The target is an N-acetyltransferase from Gryllotalpicola, possibly a single domain of it.

Target sequence: MDDSDTTVRDTGSRYLIAIGATDAGFLEYLDQGPRRVFLHTEVSPEFGGRGLAGQLVRAALDDVRAQGKRLVNFCPYVAGFLEKNHEWDELIDRPTPAVLEAVRAYSDR

Starting nanobody, numbered sequentially along the chain: QVQLVESGGGLVQVGGSLRLSCVVSGSVSGRGIMGWYRQAPGKRREMVADIVRDEVTDYAGSVKGRFTISRDNAKKTSYLQMNNVKPEDTGVYYCRLIEGGDYWGQGTQVTVSS

Folding the sequences together gives this model.
Amino acid sequence: MDDSDTTVRDTGSRYLIAIGATDAGFLEYLDQGPRRVFLHTEVSPEFGGRGLAGQLVRAALDDVRAQGKRLVNFCPYVAGFLEKNHEWDELIDRPTPAVLEAVRAYSDR
Amino acid sequence: QVQLVESGGGLVQVGGSLRLSCVVSGSVSGRGIMGWYRQAPGKRREMVADIVRDEVTDYAGSVKGRFTISRDNAKKTSYLQMNNVKPEDTGVYYCRLIEGGDYWGQGTQVTVSS
């Protein structure tokens, strides 16, 4: 599998990372007002060790910036990533009650 | 595997106080939403309180000023301090963690007696 075939696309609720035609992982989000709220990141085990989760997160964070949105993060992988990578620190907002309500409602579905 | 275990439920007199605890086992970052919910007989489960990072809280209107949620990330524990309890506070109390997934405890019974 050639890493040059790696792509990230936005479905409106997930960023999907693929190698060629094969989906390898995703980052799930919801939007609440000006804030994009990251919820969960998953990369399939057979694609582990290739840096795909890092590539996915970088692409997602760049897209949040490009769209002029703010970030609220609840994804554990992204939390660890942001502790080591400060390029996106200006995007990060604290959660608000409205965001908490949106996440609860989403989780109840 | 993340697991949540509630404790501290029991019988409490109207106007009294009770403190519930929720211990989380498994790998957690401490950045998720910790919450307390309750369910009275014949009613839907309702949100009572949420906390994120020990600093952002939200409460149901019926418990504001009487209940306080807190969190000790070093102990992976959430607390619900229940003061000035009323008969309508009777029910099963569940803790919830939303962090990459949605996790619930088994519940602990609180019964408010007159």

All structures and binding outcomes described here are computed, and none has been measured.

## Candidate 1: CDR1 and CDR3

I33D+R96Q+G100V is a far poorer predicted binder than the starting design, which is the first reference. In the reference, the binder's Ile33 packs against the target's Phe74, Leu100 and Val103, its Arg96 forms a salt bridge with Asp108, and its Gly100 backbone hydrogen-bonds to His40. The candidate has no reliable pose. A charge facing a hydrophobic patch, a missing salt bridge or added bulk could each be responsible.

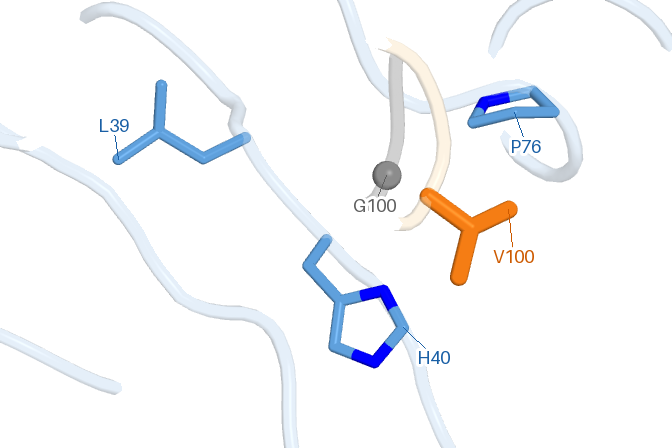
G100V overlaid on the reference pose near target Leu39, His40 and Pro76, with old side chains gray, new ones orange and target residues blue. Only one of the repeated predictions is pictured each time, with dashes for its possible hydrogen bonds; some don't hold up in repeat predictions, and the text doesn't count them.

## Candidate 2: position 31

R31E brings a large predicted gain and becomes the reference. In CDR1, Arg31 gives up its salt bridge with the target's Glu83, and Glu31 rests against Ala79 instead. The binder's Ser29 and Asp102 gain contacts with Pro76 and Ser107, while its Val52 leaves Leu100 and its Gly100 loses the bond to His40. These exchanges do not readily explain the gain, but that salt bridge is evidently dispensable.

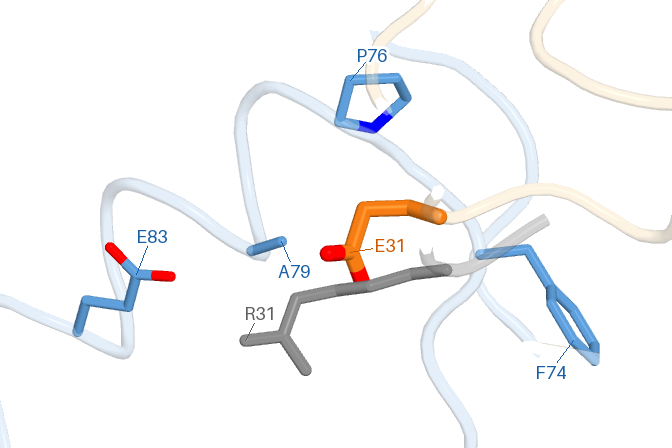
R31E beside target Phe74, Pro76, Ala79 and Glu83.

## Candidate 3: CDR2 and CDR3

D58E+R96N+I98V scores far below the reference and cannot be placed with confidence. All three positions face one target helix in the reference: Asp58 pairs with Arg104, Arg96 pairs with Asp108, and Ile98 lies against Val103, Arg104 and Ser107. Lengthening the acid, removing the positive charge and trimming the hydrophobic side chain may together loosen the hold on this helix.

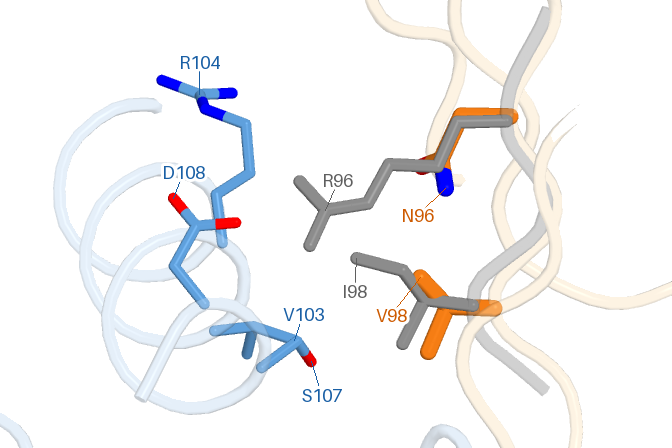
I98V and R96N overlaid on the reference pose, with target Val103, Arg104, Ser107 and Asp108.

## Candidate 4: within CDR2

D50N+R53K+V56A is predicted to be very damaging, and no dependable pose emerges. In the reference, Asp50 forms a salt bridge with the target's Arg104, Arg53 only grazes Asn73, and Val56 contacts Pro95. Asparagine's lack of charge and alanine's smaller surface are both plausible costs, though they cannot be separated here.

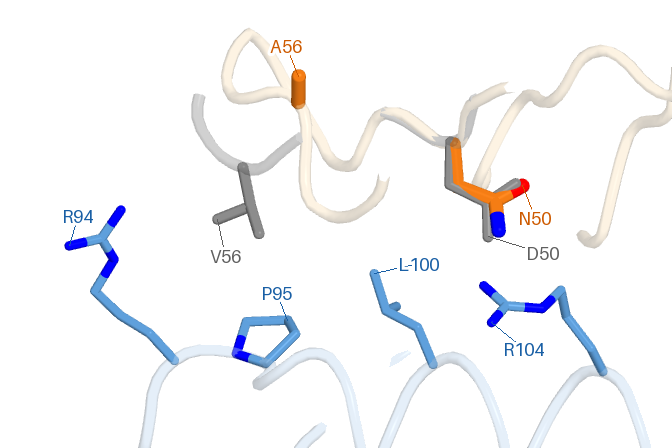
D50N and V56A overlaid on the reference pose, with target Arg94, Pro95, Leu100 and Arg104.

## Candidate 5: positions 55, 98 and 99

E55D+I98L+E99Y is a better predicted binder, so all three mutations enter the reference. Glu55 hardly reached the target's Arg94, whereas Asp55 forms a salt bridge with it. Leu98 keeps Val103 and Arg104 but lets go of Ser107. Tyr99 covers Phe74, Cys75 and Pro76, a largely nonpolar stretch that should suit a ring, where glutamate met only Pro76.

The binder's Gly100 now hydrogen-bonds to His40 and Phe74, and its Val52 regains Leu100, although Ser29, Glu31 and Val56 each shed a contact. The credit belongs to the set.

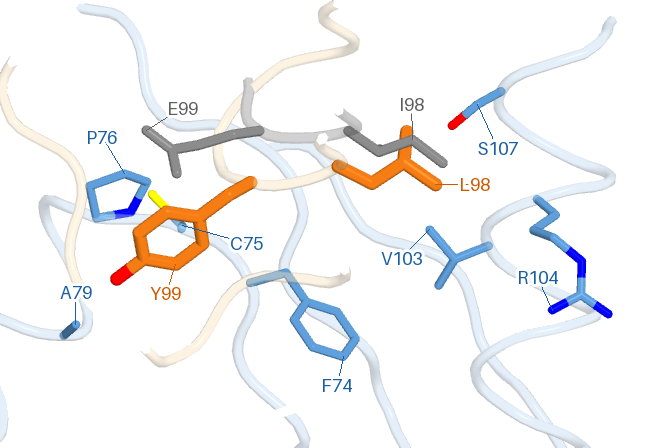
I98L and E99Y with target Phe74, Cys75, Pro76, Val103, Arg104 and Ser107.

## Candidate 6: positions 52, 96 and 99

With V52S+R96N+Y99F comes a large predicted loss and no trustworthy pose. Val52 had nestled against the target's Phe74, Pro95 and Leu100, a surface that a small polar serine should cover poorly. Asn96 cannot replace the salt bridge to Asp108. Phe99 removes only a hydroxyl from the ring beside Pro76, but its own effect is hidden by the other mutations.

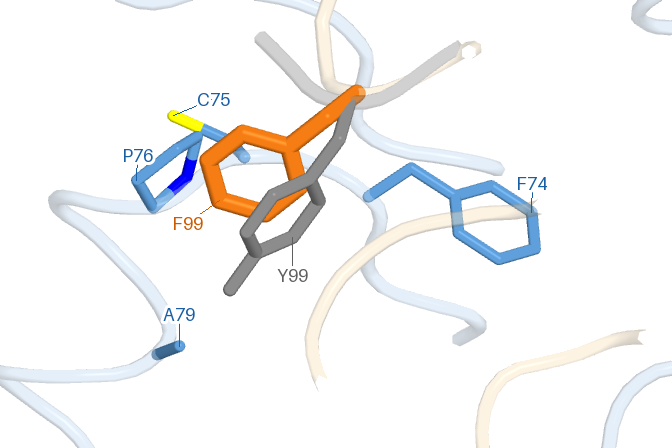
Y99F overlaid on the reference pose, with target Phe74, Cys75, Pro76 and Ala79.

## Candidate 7: position 100

G100M scores far below the reference, leaving the pose undetermined. In CDR3, Gly100 had used its backbone to hydrogen-bond with the target's Leu39, His40 and Phe74. As the only mutation, methionine bears the whole loss. Such a close approach probably depends on glycine's small size or its freedom to adopt unusual backbone angles.

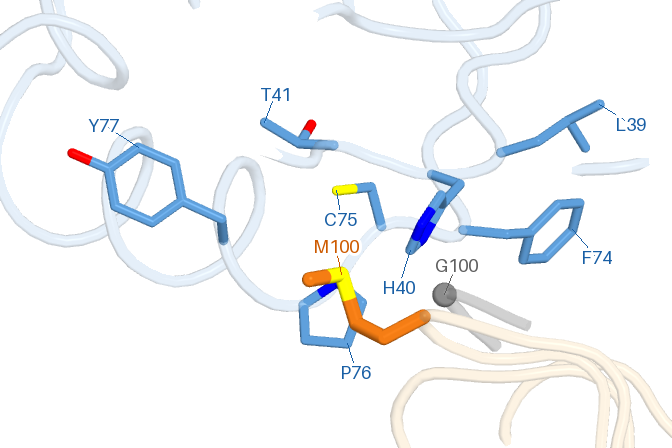
G100M overlaid on the reference pose, with target Leu39, His40, Phe74 and their neighbours.

## Candidate 8: positions 55, 96 and 98

D55W+R96D+L98H is a much poorer predicted binder, without a convincing pose. Trp55 cannot keep the salt bridge to the target's Arg94, and Asp96 would put a negative charge opposite Asp108. His98 brings a polar ring where leucine lay against Val103 and Arg104. Any of these could contribute.

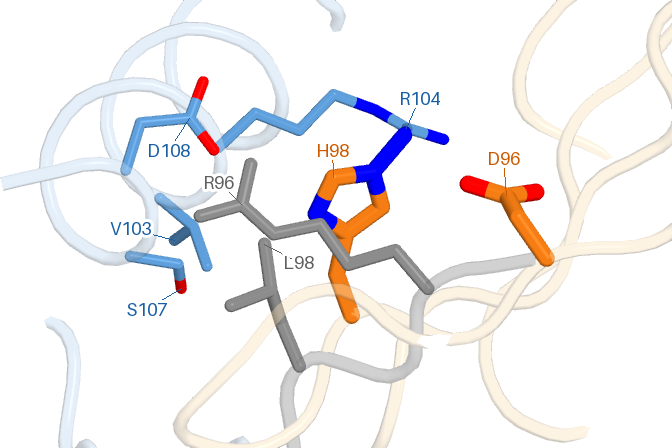
L98H and R96D with target Val103, Arg104, Ser107 and Asp108.

## Candidate 9: all three CDRs

G32W+R53D+D102S is predicted to be advantageous and becomes the reference. Arg53 sat near the target's like-charged Arg94, and Asp53 turns that encounter into a salt bridge. This is the likeliest source of the gain, though it is not tested alone. Trp32 only brushes Phe74, as glycine did, and Ser102 loses aspartate's faint contact with Ser107.

The binder's Ser29 gains a hydrogen bond to Glu83, and its Glu31 packs against Phe74 and bonds backbone to backbone with Asn73. Meanwhile, its Leu98 leaves Arg104, and its Tyr99 leaves Phe74 and Cys75.

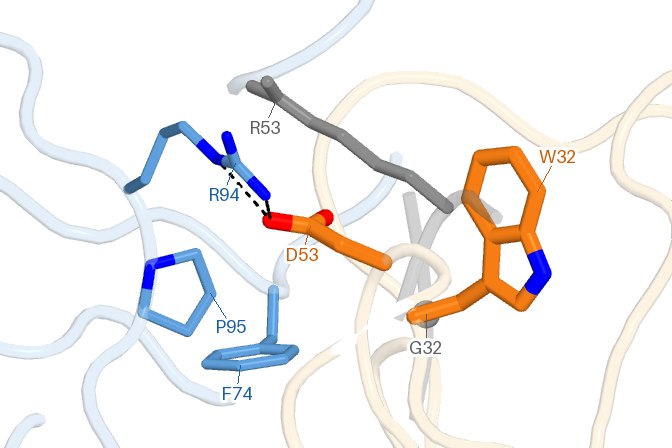
R53D and G32W with target Phe74, Arg94 and Pro95.

## Candidate 10: positions 31, 98 and 99

E31V+L98I+Y99E produces a large predicted loss. Val31 still touches the target's Phe74 but lacks glutamate's contact with Pro95 and its backbone bond to Asn73. Ile98 adds Arg104 to its Ser107 contact, and Glu99 stays on Pro76. The binder's Ser29, Asp50 and Val52 lose contacts with Glu83, Leu100 and Phe74 respectively, suggesting a looser fit across CDR1 and CDR2.

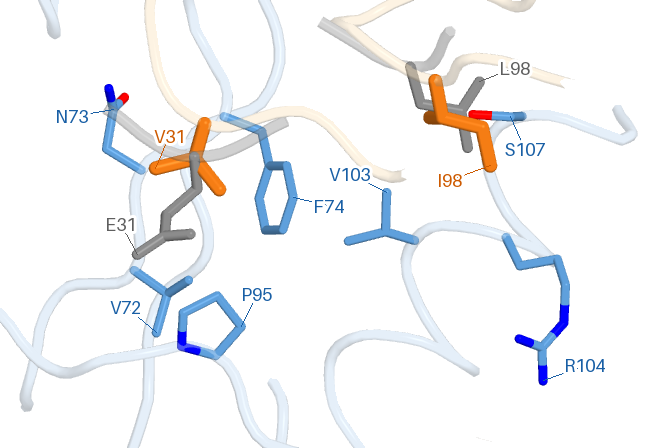
E31V and L98I with target Asn73, Phe74, Pro95, Arg104 and Ser107.

## Candidate 11: positions 50, 55 and 96

D50Y+D55E+R96G falls far below the reference in predicted binding, and its pose is unresolved. Each mutation alters a salt bridge. Tyr50 replaces the acid facing the target's Arg104 with a bulky ring, Glu55 lengthens the acid facing Arg94, and Gly96 removes the side chain that reached Asp108 and the Ser107 backbone. The two lost charges seem the likelier causes.

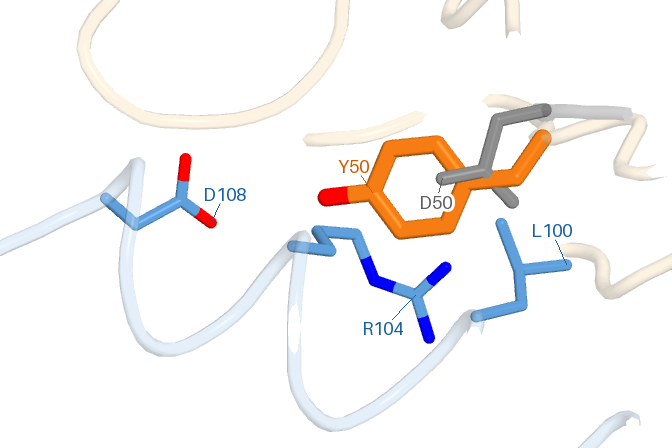
D50Y overlaid on the reference pose, with target Leu100, Arg104 and Asp108.

## Candidate 12: position 100

G100H is predicted to be highly damaging. The binder's His100 hydrogen-bonds to the target's His40 and packs against it and Pro76, but glycine's backbone bond to Phe74 disappears. The CDR1 bonds to Glu83 and Asn73 go too. As with methionine, a side chain here seems to disturb the close backbone fit, and the added contacts do not compensate.

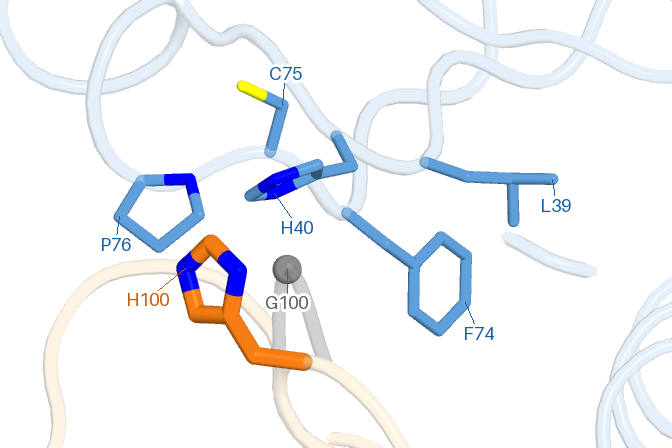
G100H with target Leu39, His40, Phe74, Cys75 and Pro76.

## Candidate 13: positions 31, 32 and 98

E31I+W32G+L98I is a poorer predicted binder. Ile31 keeps none of glutamate's contacts with the target's Asn73, Phe74 and Pro95. Gly32 skims Phe74 and Ile98 touches Ser107, much like their predecessors. The binder's Tyr99 regains Phe74, but its Ser29 loses Glu83 and its Asp58 stops packing against Arg104. Isoleucine and valine both branch near the backbone, which may make them awkward at position 31.

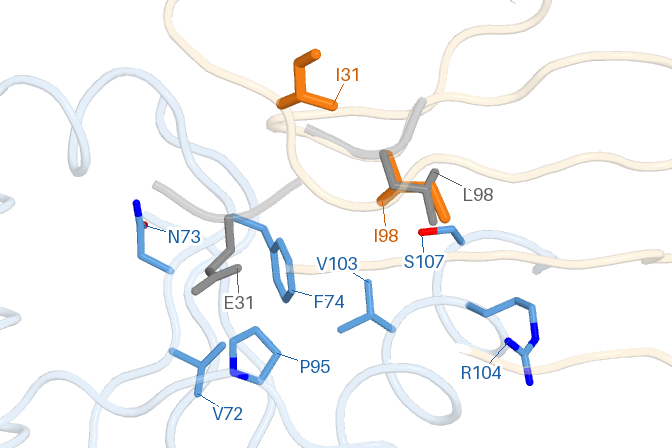
L98I and E31I with target Asn73, Phe74, Pro95 and Ser107.

## Candidate 14: positions 30, 31 and 100

For G30S+E31V+G100A, the predicted loss is large. The binder shifts, and none of the new residues holds a steady contact. Gone are Gly30's light touch on the target's Asn73 and Ala79, Glu31's contacts, and Gly100's backbone bonds. The binder's Ile33 and Asp50 also leave Leu100. New contacts with Pro76 and Pro95, from its Ser29 and Val56, apparently cannot make up for this.

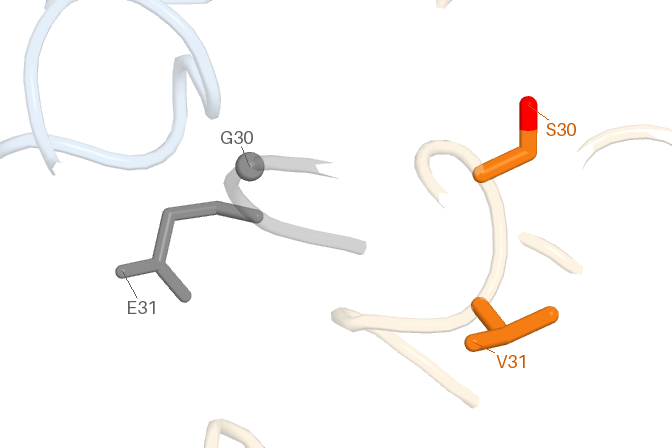
E31V and G30S, with the old binder overlaid on the new pose and no target residue near enough to draw.

## Candidate 15: position 30

G30K scores far below the reference. Gly30 lay just within reach of the target's Asn73 and Ala79, while Lys30 makes no lasting contact. The binder's Val56 and Tyr99 pick up Thr96 and Phe74, but its Ser29 loses Glu83 and its Glu31 loses Asn73 and Phe74. Glycine probably permits the CDR1 shape that positions these two neighbours.

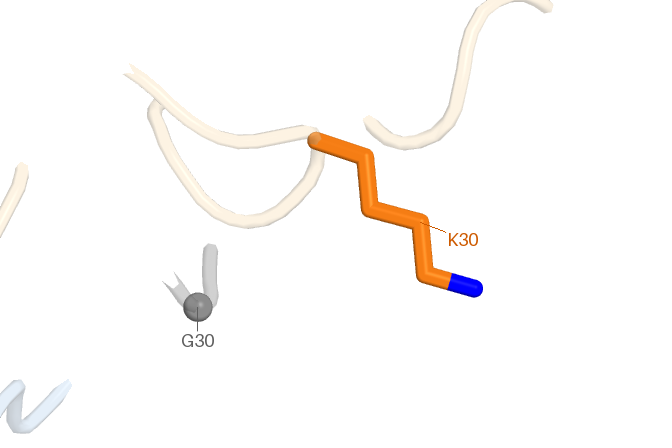
G30K, with the old binder overlaid on the new pose and no target residue near enough to draw.

## Candidate 16: positions 33, 50 and 100

I33L+D50N+G100N is a far poorer predicted binder. Leu33 retains the target's Leu100 and Val103 but misses Phe74. Asn50 touches Arg104 without a salt bridge and leaves Leu100. Asn100 keeps the backbone bond to Phe74, packs against His40 and Pro76, and bonds to the Thr41 backbone, though glycine's bond to His40 is lost. Plentiful new contacts evidently need not offset a lost charge pair and altered packing.

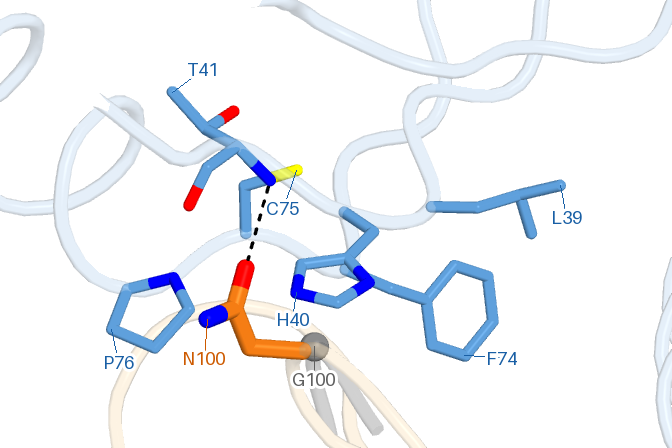
G100N with target Leu39, His40, Thr41, Phe74 and Pro76.

## Candidate 17: positions 50, 53 and 98

D50E+D53N+L98I gives a large predicted loss. Glu50 preserves the salt bridge to the target's Arg104 but leaves Leu100, neutral Asn53 no longer holds Arg94, and Ile98 stays on Ser107. The binder's Glu31, Met47 and Val56 each lose a contact too. The result fits a role for the charge at position 53 without isolating it.

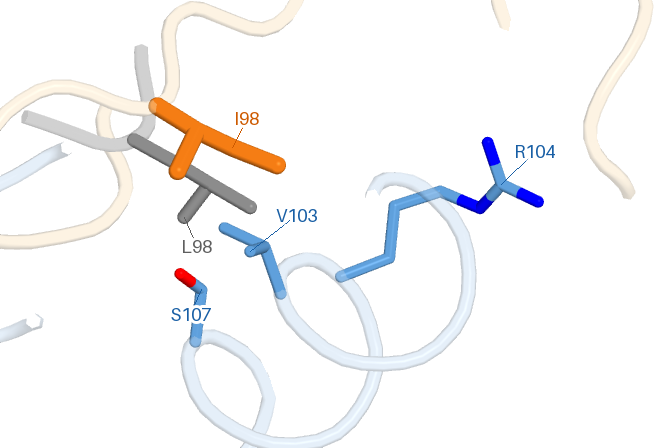
L98I with target Val103, Arg104 and Ser107.

## What the target asks of a binder

Candidate 9 is the best design overall, a far better predicted binder than the start, with a confidently modelled interface. It carries R31E+G32W+R53D+E55D+I98L+E99Y+D102S.

Final sequence: QVQLVESGGGLVQVGGSLRLSCVVSGSVSGEWIMGWYRQAPGKRREMVADIVDDDVTDYAGSVKGRFTISRDNAKKTSYLQMNNVKPEDTGVYYCRLLYGGSYWGQGTQVTVSS

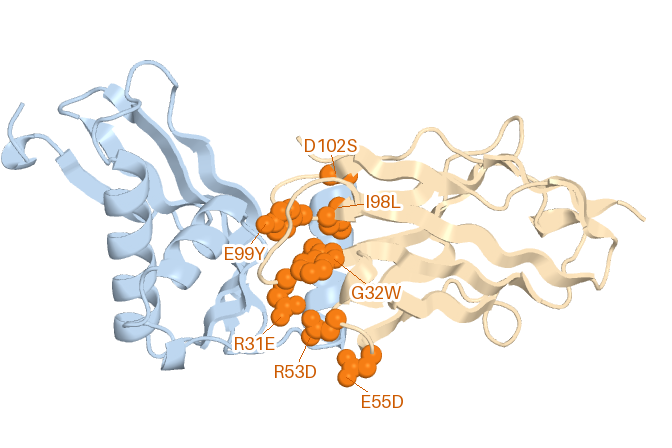
The final complex, with the target pale blue, the binder pale orange and side chains that differ from the start as orange spheres.

The predictions favor a hydrophobic centre flanked by matched charges. The binder's Ile33, Val52 and Val56 share the surface formed by the target's Phe74, Pro95, Pro97, Leu100 and Val103. Its Leu98 and Tyr99 rest on Ser107 and Pro76, and its framework Met47 on Arg104.

Aspartates at binder positions 50 and 58 meet the target's Arg104, while those at 53 and 55 meet Arg94. The binder's Arg96 pairs with Asp108, and every candidate replacing it lacks a reliable pose, although always alongside other mutations.

Single mutations give the firmest guidance: the predictions favor glutamate over arginine at binder position 31, and glycine at 30 and 100, where it appears to support hydrogen bonding by the loops. They argue against adding side chains at those two glycines and, less directly, against neutralizing the salt bridges, placing a positive charge beside the target's Arg94, or putting polar residues in the hydrophobic centre.